# Mutating a minibinder against phage T5 p142

The target is the tail tube terminator protein p142 of Escherichia phage T5.

Target sequence: MDHRTSIAQAMVDRISKQMDGSQPDEYFNNLYGNVSRQTYKFEEIREFPYVAVHIGTETGQYLPSGQQWMFLELPILVYDKEKTDIQEQLEKLVADIKTVIDTGGNLEYTVSKPNGSTFPCEATDMIITSVSTDEGLLAPYGLAEINVTVRYQPPRRSLRR

Starting binder: DDDDDDDDELEAVILALLRAAAKKHPRLSSKSRRRRRAKLIKRAVRYGIISLDEFVGHVKKVLQ

Modelled complex:
Amino acid sequence: MDHRTSIAQAMVDRISKQMDGSQPDEYFNNLYGNVSRQTYKFEEIREFPYVAVHIGTETGQYLPSGQQWMFLELPILVYDKEKTDIQEQLEKLVADIKTVIDTGGNLEYTVSKPNGSTFPCEATDMIITSVSTDEGLLAPYGLAEINVTVRYQPPRRSLRR
Amino acid sequence: DDDDDDDDELEAVILALLRAAAKKHPRLSSKSRRRRRAKLIKRAVRYGIISLDEFVGHVKKVLQ
Repeated sequence: MDHRTSIAQAMVDRISKQMDGSQPDEYFNNLYGNVSRQTYKFEEIREFPYVAVHIGTETGQYLPSGQQWMFLELPILVYDKEKTDIQEQLEKLVADIKTVIDTGGNLEYTVSKPNGSTFPCEATDMIITSVSTDEGLLAPYGLAEINVTVRYQPPRRSLRR
Repeated sequence: DDDDDDDDELEAVILALLRAAAKKHPRLSSKSRRRRRAKLIKRAVRYGIISLDEFVGHVKKVLQ
């Protein structure tokens, strides 16, 4: 897998592991592994809550040495359905995702090259840049978004410089 | 292709719908929260999570 896909999958895996019910003092919700990179319509969701990690906008910066830092946005979308108070449930889910981001440290991942070689990598400087909910407008359904930015460093392009 | 021109138009339609809903429900009146909500709904429509028609249906329920 390339950097971008591997980073998004590492985030999926971290959310799934942290919110697995083993830490009831830290998390309100157990997702039961209901986290992926797939996008669904609400009607396609079999079990709620569901969390989707997307790959968003990416920007880059060249350093004087020819190294490049990439800043990748990972929109995290949270889907739920609740008869009584969907907004309260969304806020609990948002708090849980923020706890995953705030306590997890750098995001370790592995890149596979076309020749099958694998390399350990790390995405750093993980920052929550915004949080939004539908604020009950879609009741009994709920949608929230947590935008996260991470930094990673692709191989140098020094052969052209 | 990012479709920036289409995104601006879609966001404007969603904002207009949210402004209409805010007239009936004071808790929806915050201008800054409305803009963030519009971006969320726009992304939901672009990803196929909800259709614009389905969103219009939710707003109509609020306006009744």

All structures and effects described here come from computed models of the complex, and none has been measured.

## Round 1: I49->W and H58->Y

The binder's loop residue I49 rests against target T39, F42 and Y79 and shares a backbone hydrogen bond with F42. Binder H58, in helix 3, touches target L138. With both enlarged, predicted affinity falls sharply, and the starting design remains the current lead. No reliable bound arrangement emerges. Tryptophan may be too bulky for the space at 49, but the two mutations are not tested separately here.

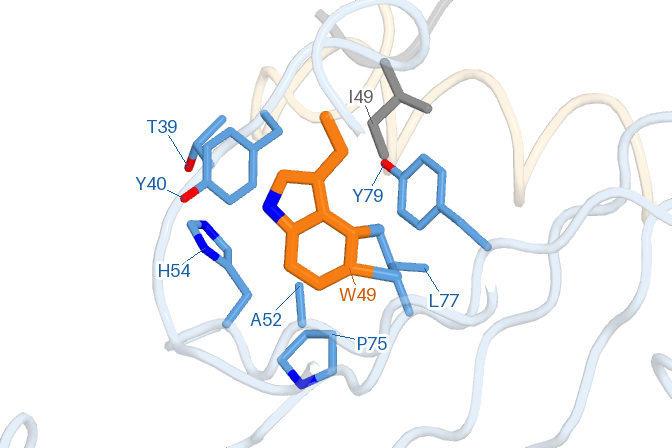
I49->W, with the old side chain in gray, the new one in orange and target residues, including T39, L77 and Y79, in blue. Dashes in these pictures mark polar contacts in a single prediction; the description keeps to bonds found in a majority of the models.

## Round 2: R37->H, L40->K and R43->N

In binder helix 2, R37 and R43 form salt bridges with target E135 and E145, respectively, while L40 lies against strand residues including target S132, T133 and L143. The triple mutant comes out far behind in the prediction and cannot be placed with confidence. Removing two arginines while putting a charge into a packed site could explain this.

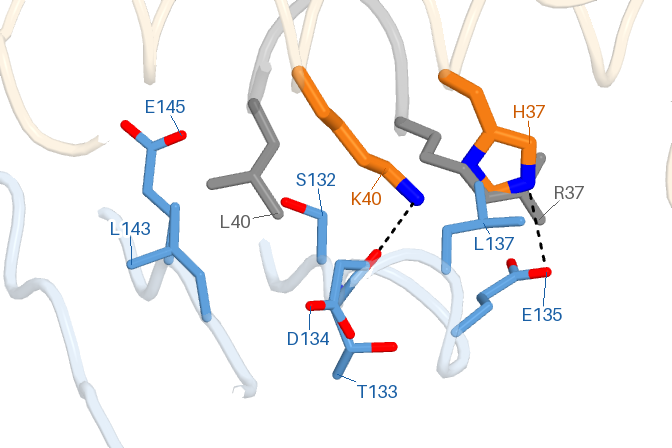
L40->K and R37->H near target S132, T133, E135 and L143.

## Round 3: R33->A

Binder R33, also in helix 2, pairs its charge with target E135. Trimming it to alanine leaves predicted affinity about level, and the mutation is not kept. A33 only grazes E135, while binder R27, L28 and R36 pick up target D85, L137 and S132, respectively. The salt bridge seems dispensable, or else these contacts make up for it.

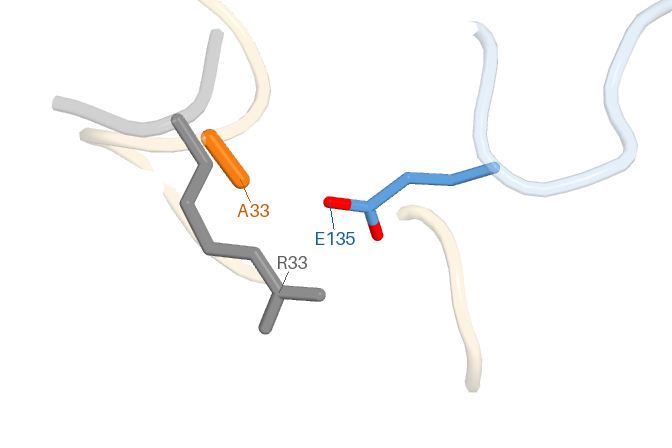
R33->A beside target E135.

## Round 4: H58->Y

The histidine that touches target L138 is now replaced alone. Predicted affinity rises slightly, making this the current lead. Y58 keeps L138 and also reaches target Y141, although binder I49 loses its contact with target T39 and its hydrogen bond to F42. The larger ring probably covers more nonpolar surface. This result also points to I49->W as the problem in round 1.

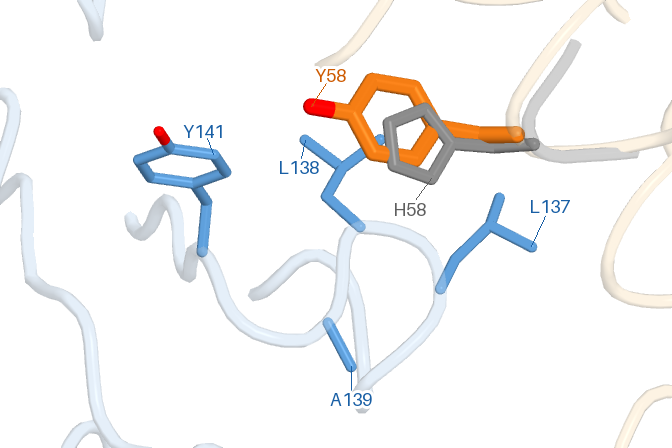
H58->Y with target L137, L138, A139 and Y141.

## Round 5: R33->L and I49->V

Leucine replaces the arginine paired with target E135, and valine shortens the loop side chain lying on target F42 and Y79. This design comes out behind the current lead in the prediction. L33 hardly reaches E135. V49 keeps both aromatic partners, adds target L143 and regains the backbone hydrogen bond, while binder L40 loses target E145. The contacts do not explain the drop, though the tolerance for alanine at 33 casts suspicion on the valine.

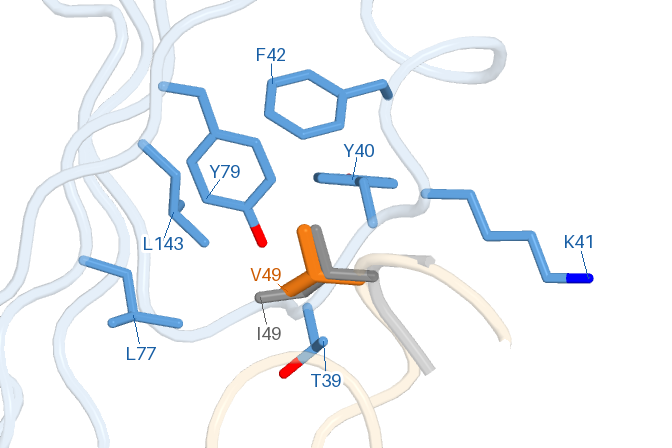
I49->V among target T39, F42, Y79 and L143.

## Round 6: R37->E, E54->Y and Y58->V

Binder R37 contacts target D134 and E135. In helix 3, binder E54 sits near the like charge of target E43, and Y58 covers target L138 and Y141. Predicted affinity falls steeply with the three mutations, and the model finds no convincing complex. Glutamate at 37 may be repelled by the acidic loop, and valine at 58 may be too short to replace a ring.

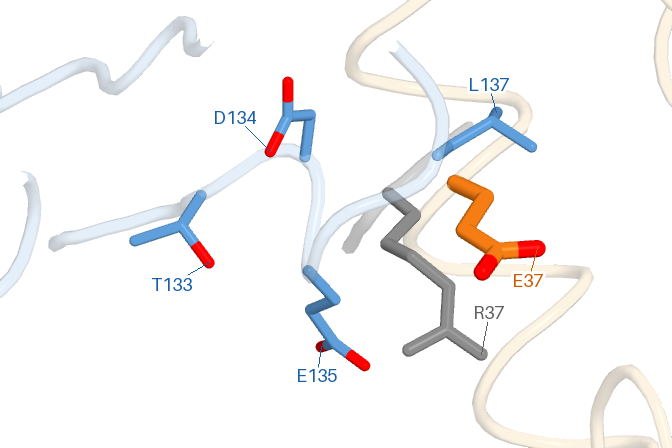
R37->E near target T133, D134, E135 and L137.

## Round 7: R33->N and Y58->V

Asparagine takes the place of the arginine facing target E135, and valine again replaces the tyrosine on target L138 and Y141. The prediction puts this pair far behind the current lead, with no dependable contacts to inspect. Since position 33 could lose its arginine in round 3, removal of the ring at 58 is the likelier cause.

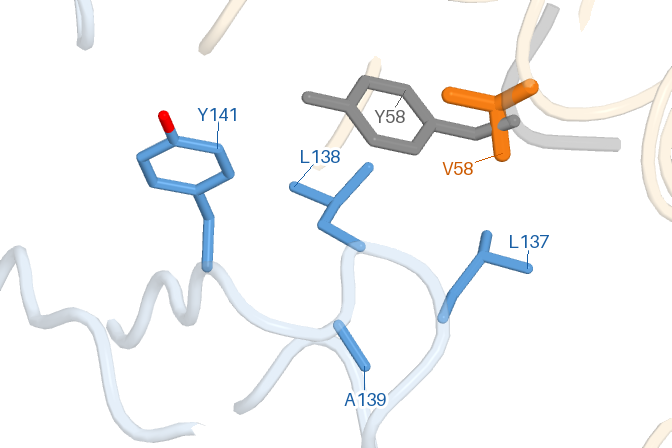
Y58->V with target L137, L138, A139 and Y141.

## Round 8: R33->T, S51->Q and Y58->V

The same two positions, facing target E135 and the L138/Y141 patch, change along with binder S51, a loop residue with no consistent target partner. Predicted affinity again falls a long way, and the binder's placement is uncertain. Every design carrying V58 has fared this way, which suggests a need for a ring there, although valine is never tested alone.

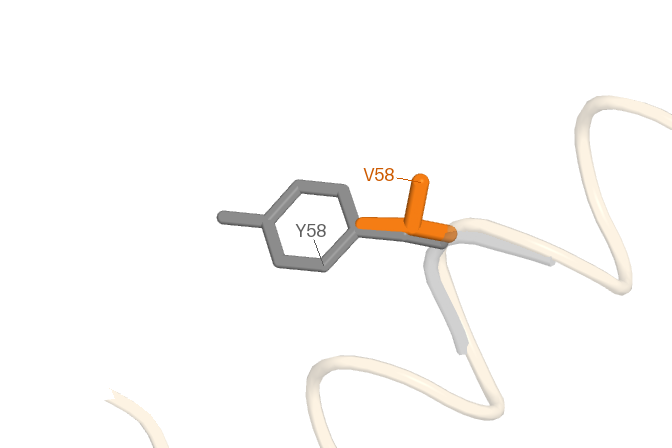
Y58->V, with the old binder overlaid on the new pose and no target residue near enough to draw.

## Round 9: H25->F and V62->A

Binder H25 sits in a loop without a stable target contact, and V62 in helix 3 just brushes target L137. The pair comes out ahead in the prediction and becomes the current lead.

F25 settles against target G136 and L137, while A62 has no regular partner. Binder L28 also gains L137 as F55 loses it. Binder R27 forms a salt bridge with target E135, and R37 hydrogen bonds to the backbone of target T133. Covering L137 with a nonpolar ring is a plausible source of the gain, though A62 may contribute.

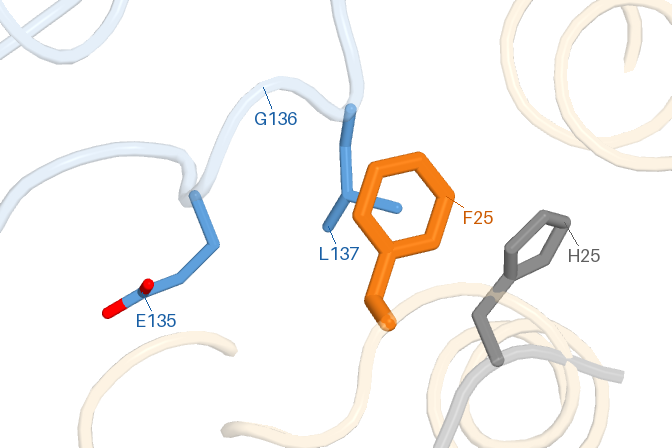
H25->F near target E135, G136 and L137, with the old binder overlaid on the new pose.

## Round 10: Y47->R

Y47, in binder helix 2, leans on target H54 and L77. With arginine there, predicted affinity falls slightly, so the current lead stands. R47 keeps both contacts and adds a salt bridge to target E145. However, binder L40 loses target L143 and E145, and F25 loses target G136. The new charge pair may not quite repay that lost packing.

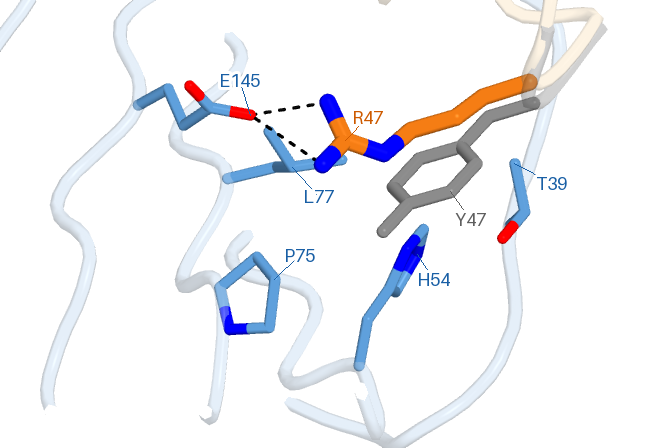
Y47->R among target H54, L77 and E145.

## Round 11: K42->A

Binder K42 lies in helix 2 and has no lasting contact with the target. The alanine variant comes out behind in the prediction and is dropped. A42 has no partner either, but other contacts shift: binder R43 loses target E73 and P75, for example, while I41 gains target L138. Any effect is presumably indirect, and the contacts give no clear explanation.

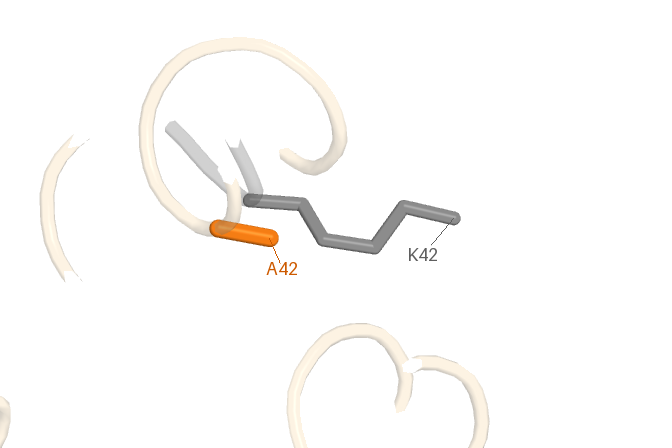
K42->A, with no target residue close enough to show.

## Round 12: V45->I and Y47->R

Arginine again replaces the tyrosine on target H54 and L77, now alongside a mutation at V45, a helix 2 residue with no regular target partner. The prediction is roughly a tie, and neither mutation is kept. R47 retains both contacts and bridges to target E145, while I45 stays unengaged. Binder I49 regains its hydrogen bond to target F42, but R43 loses target E73 and P75, so gains and losses may cancel.

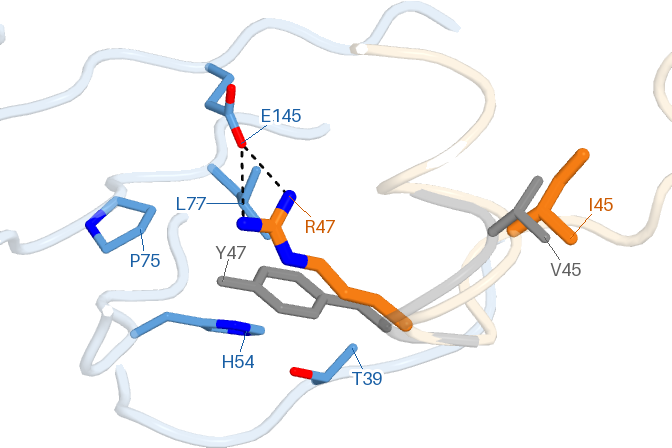
Y47->R and V45->I, with target T39, H54, L77 and E145.

## Round 13: S32->A

S32 is another binder helix 2 residue without a persistent target contact. Predicted affinity hardly moves with alanine, and the current lead is unchanged. Alanine generally suits helices, but A32 also stays out of contact, and the shifts elsewhere appear to balance.

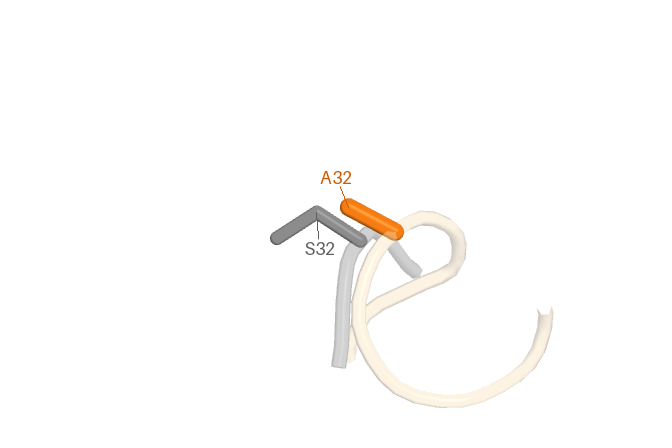
S32->A, with no target residue within drawing distance.

## Round 14: R27->P, R37->V and Y47->R

Binder R27, in a loop, and R37 both form salt bridges with target E135, and R37 also bonds to the backbone of target T133. Binder Y47 rests on target H54 and L77. The triple mutant comes out far ahead in the prediction and becomes the current lead.

P27 scarcely meets E135, while V37 fits against target D134 and E135. R47 keeps the tyrosine's partners, bridges to target E145 and now hydrogen bonds to target H54. Binder I50 and F55 gain target L138 and L137, respectively. Proline may stiffen the loop, and compact valine may let these nonpolar surfaces meet. Since Y47->R alone was slightly unfavorable, the gain seems to need one or both of its companions.

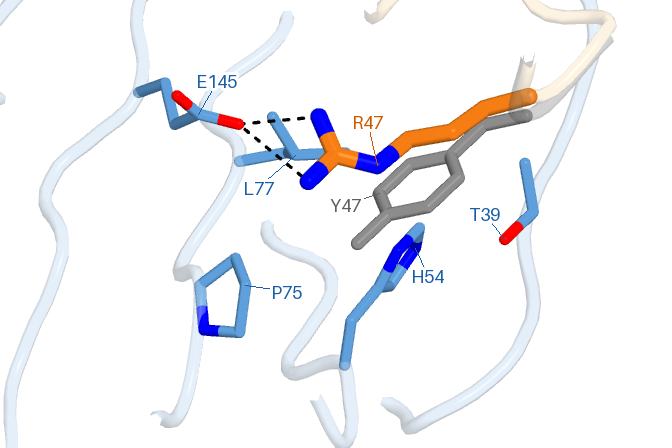
Y47->R with target T39, H54, P75, L77 and E145.

## Round 15: Y58->F

This mutation removes the hydroxyl from the ring lying on target L138 and Y141. Predicted affinity is essentially unchanged, and tyrosine stays. F58 holds both contacts, suggesting that the ring matters more than its hydroxyl.

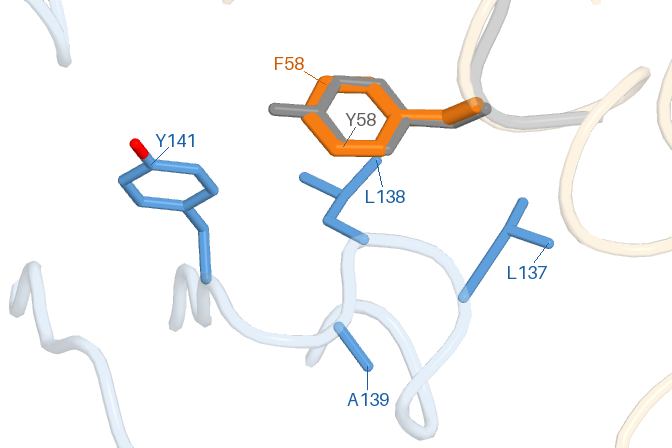
Y58->F beside target L137, L138, A139 and Y141.

## Round 16: R33->T and V37->M

In the current lead, R33 only skims target E135, and V37 touches target D134 and E135. The double mutant draws about level in the prediction and is not adopted. T33 contacts E135, and M37 extends to target L137 while keeping valine's partners. Binder R47 loses its hydrogen bond to target H54 and I50 loses target L138, perhaps offsetting the extra packing.

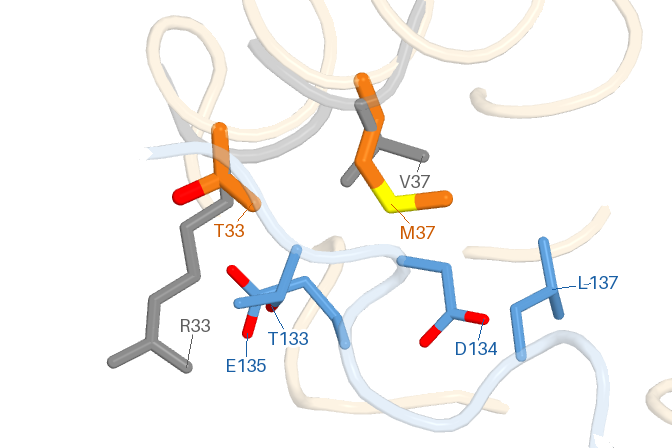
V37->M and R33->T near target D134, E135 and L137.

## Round 17: V13->R and L28->I

Binder V13, in helix 1, has no settled target contact, while loop residue L28 touches target L137. Predicted affinity stays about the same, so the current lead is retained. R13 finds no partner, and I28 keeps L137 and adds target E135, which binder F25 loses. Either nonpolar side chain seems adequate at 28.

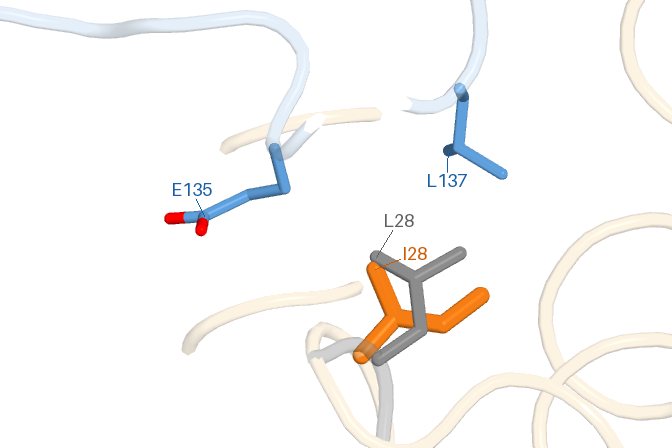
L28->I beside target E135 and L137.

## What the target wants from a binder

The best design overall comes from round 14. It carries H25->F, R27->P, R37->V, Y47->R, H58->Y and V62->A, and its predicted affinity is far above that of the starting binder, with a confidently modelled interface.

Final binder: DDDDDDDDELEAVILALLRAAAKKFPPLSSKSRRRRVAKLIKRAVRRGIISLDEFVGYVKKALQ

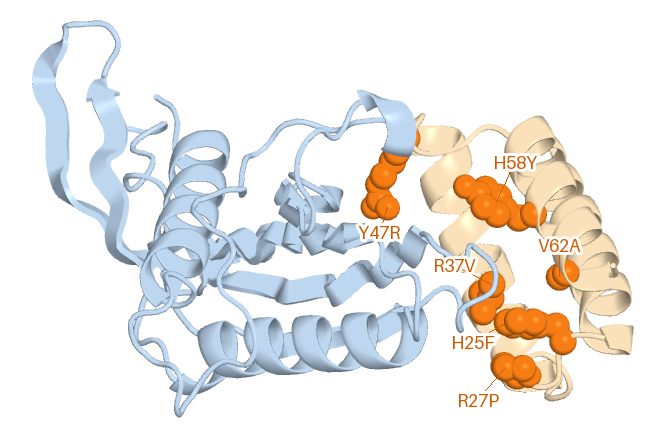
The final complex, with the target in pale blue, the binder in pale orange and side chains that differ from the start as orange spheres.

The predictions favor nonpolar cover for target L137, L138 and Y141, supplied by binder F25, L28, I50, F55 and Y58. Either tyrosine or phenylalanine serves at 58. Binder L40 lies across the target's strands at S132, T133 and L143, and I49 meets target T39, F42 and Y79.

Positive charge appears useful in particular places. Binder R43 and R47 both pair with target E145, although R47 is part of a gain only in combination. Salt bridges to target E135 appear unnecessary, and uncharged valine or methionine suits binder position 37.

The predictions argue against tryptophan at binder position 49, valine at 58 and alanine in place of K42, of which only the last is tested alone. With less certainty, because their effects are entangled with those of other mutations, they also discourage valine at 49, lysine at 40, asparagine at 43, and glutamate or histidine at 37.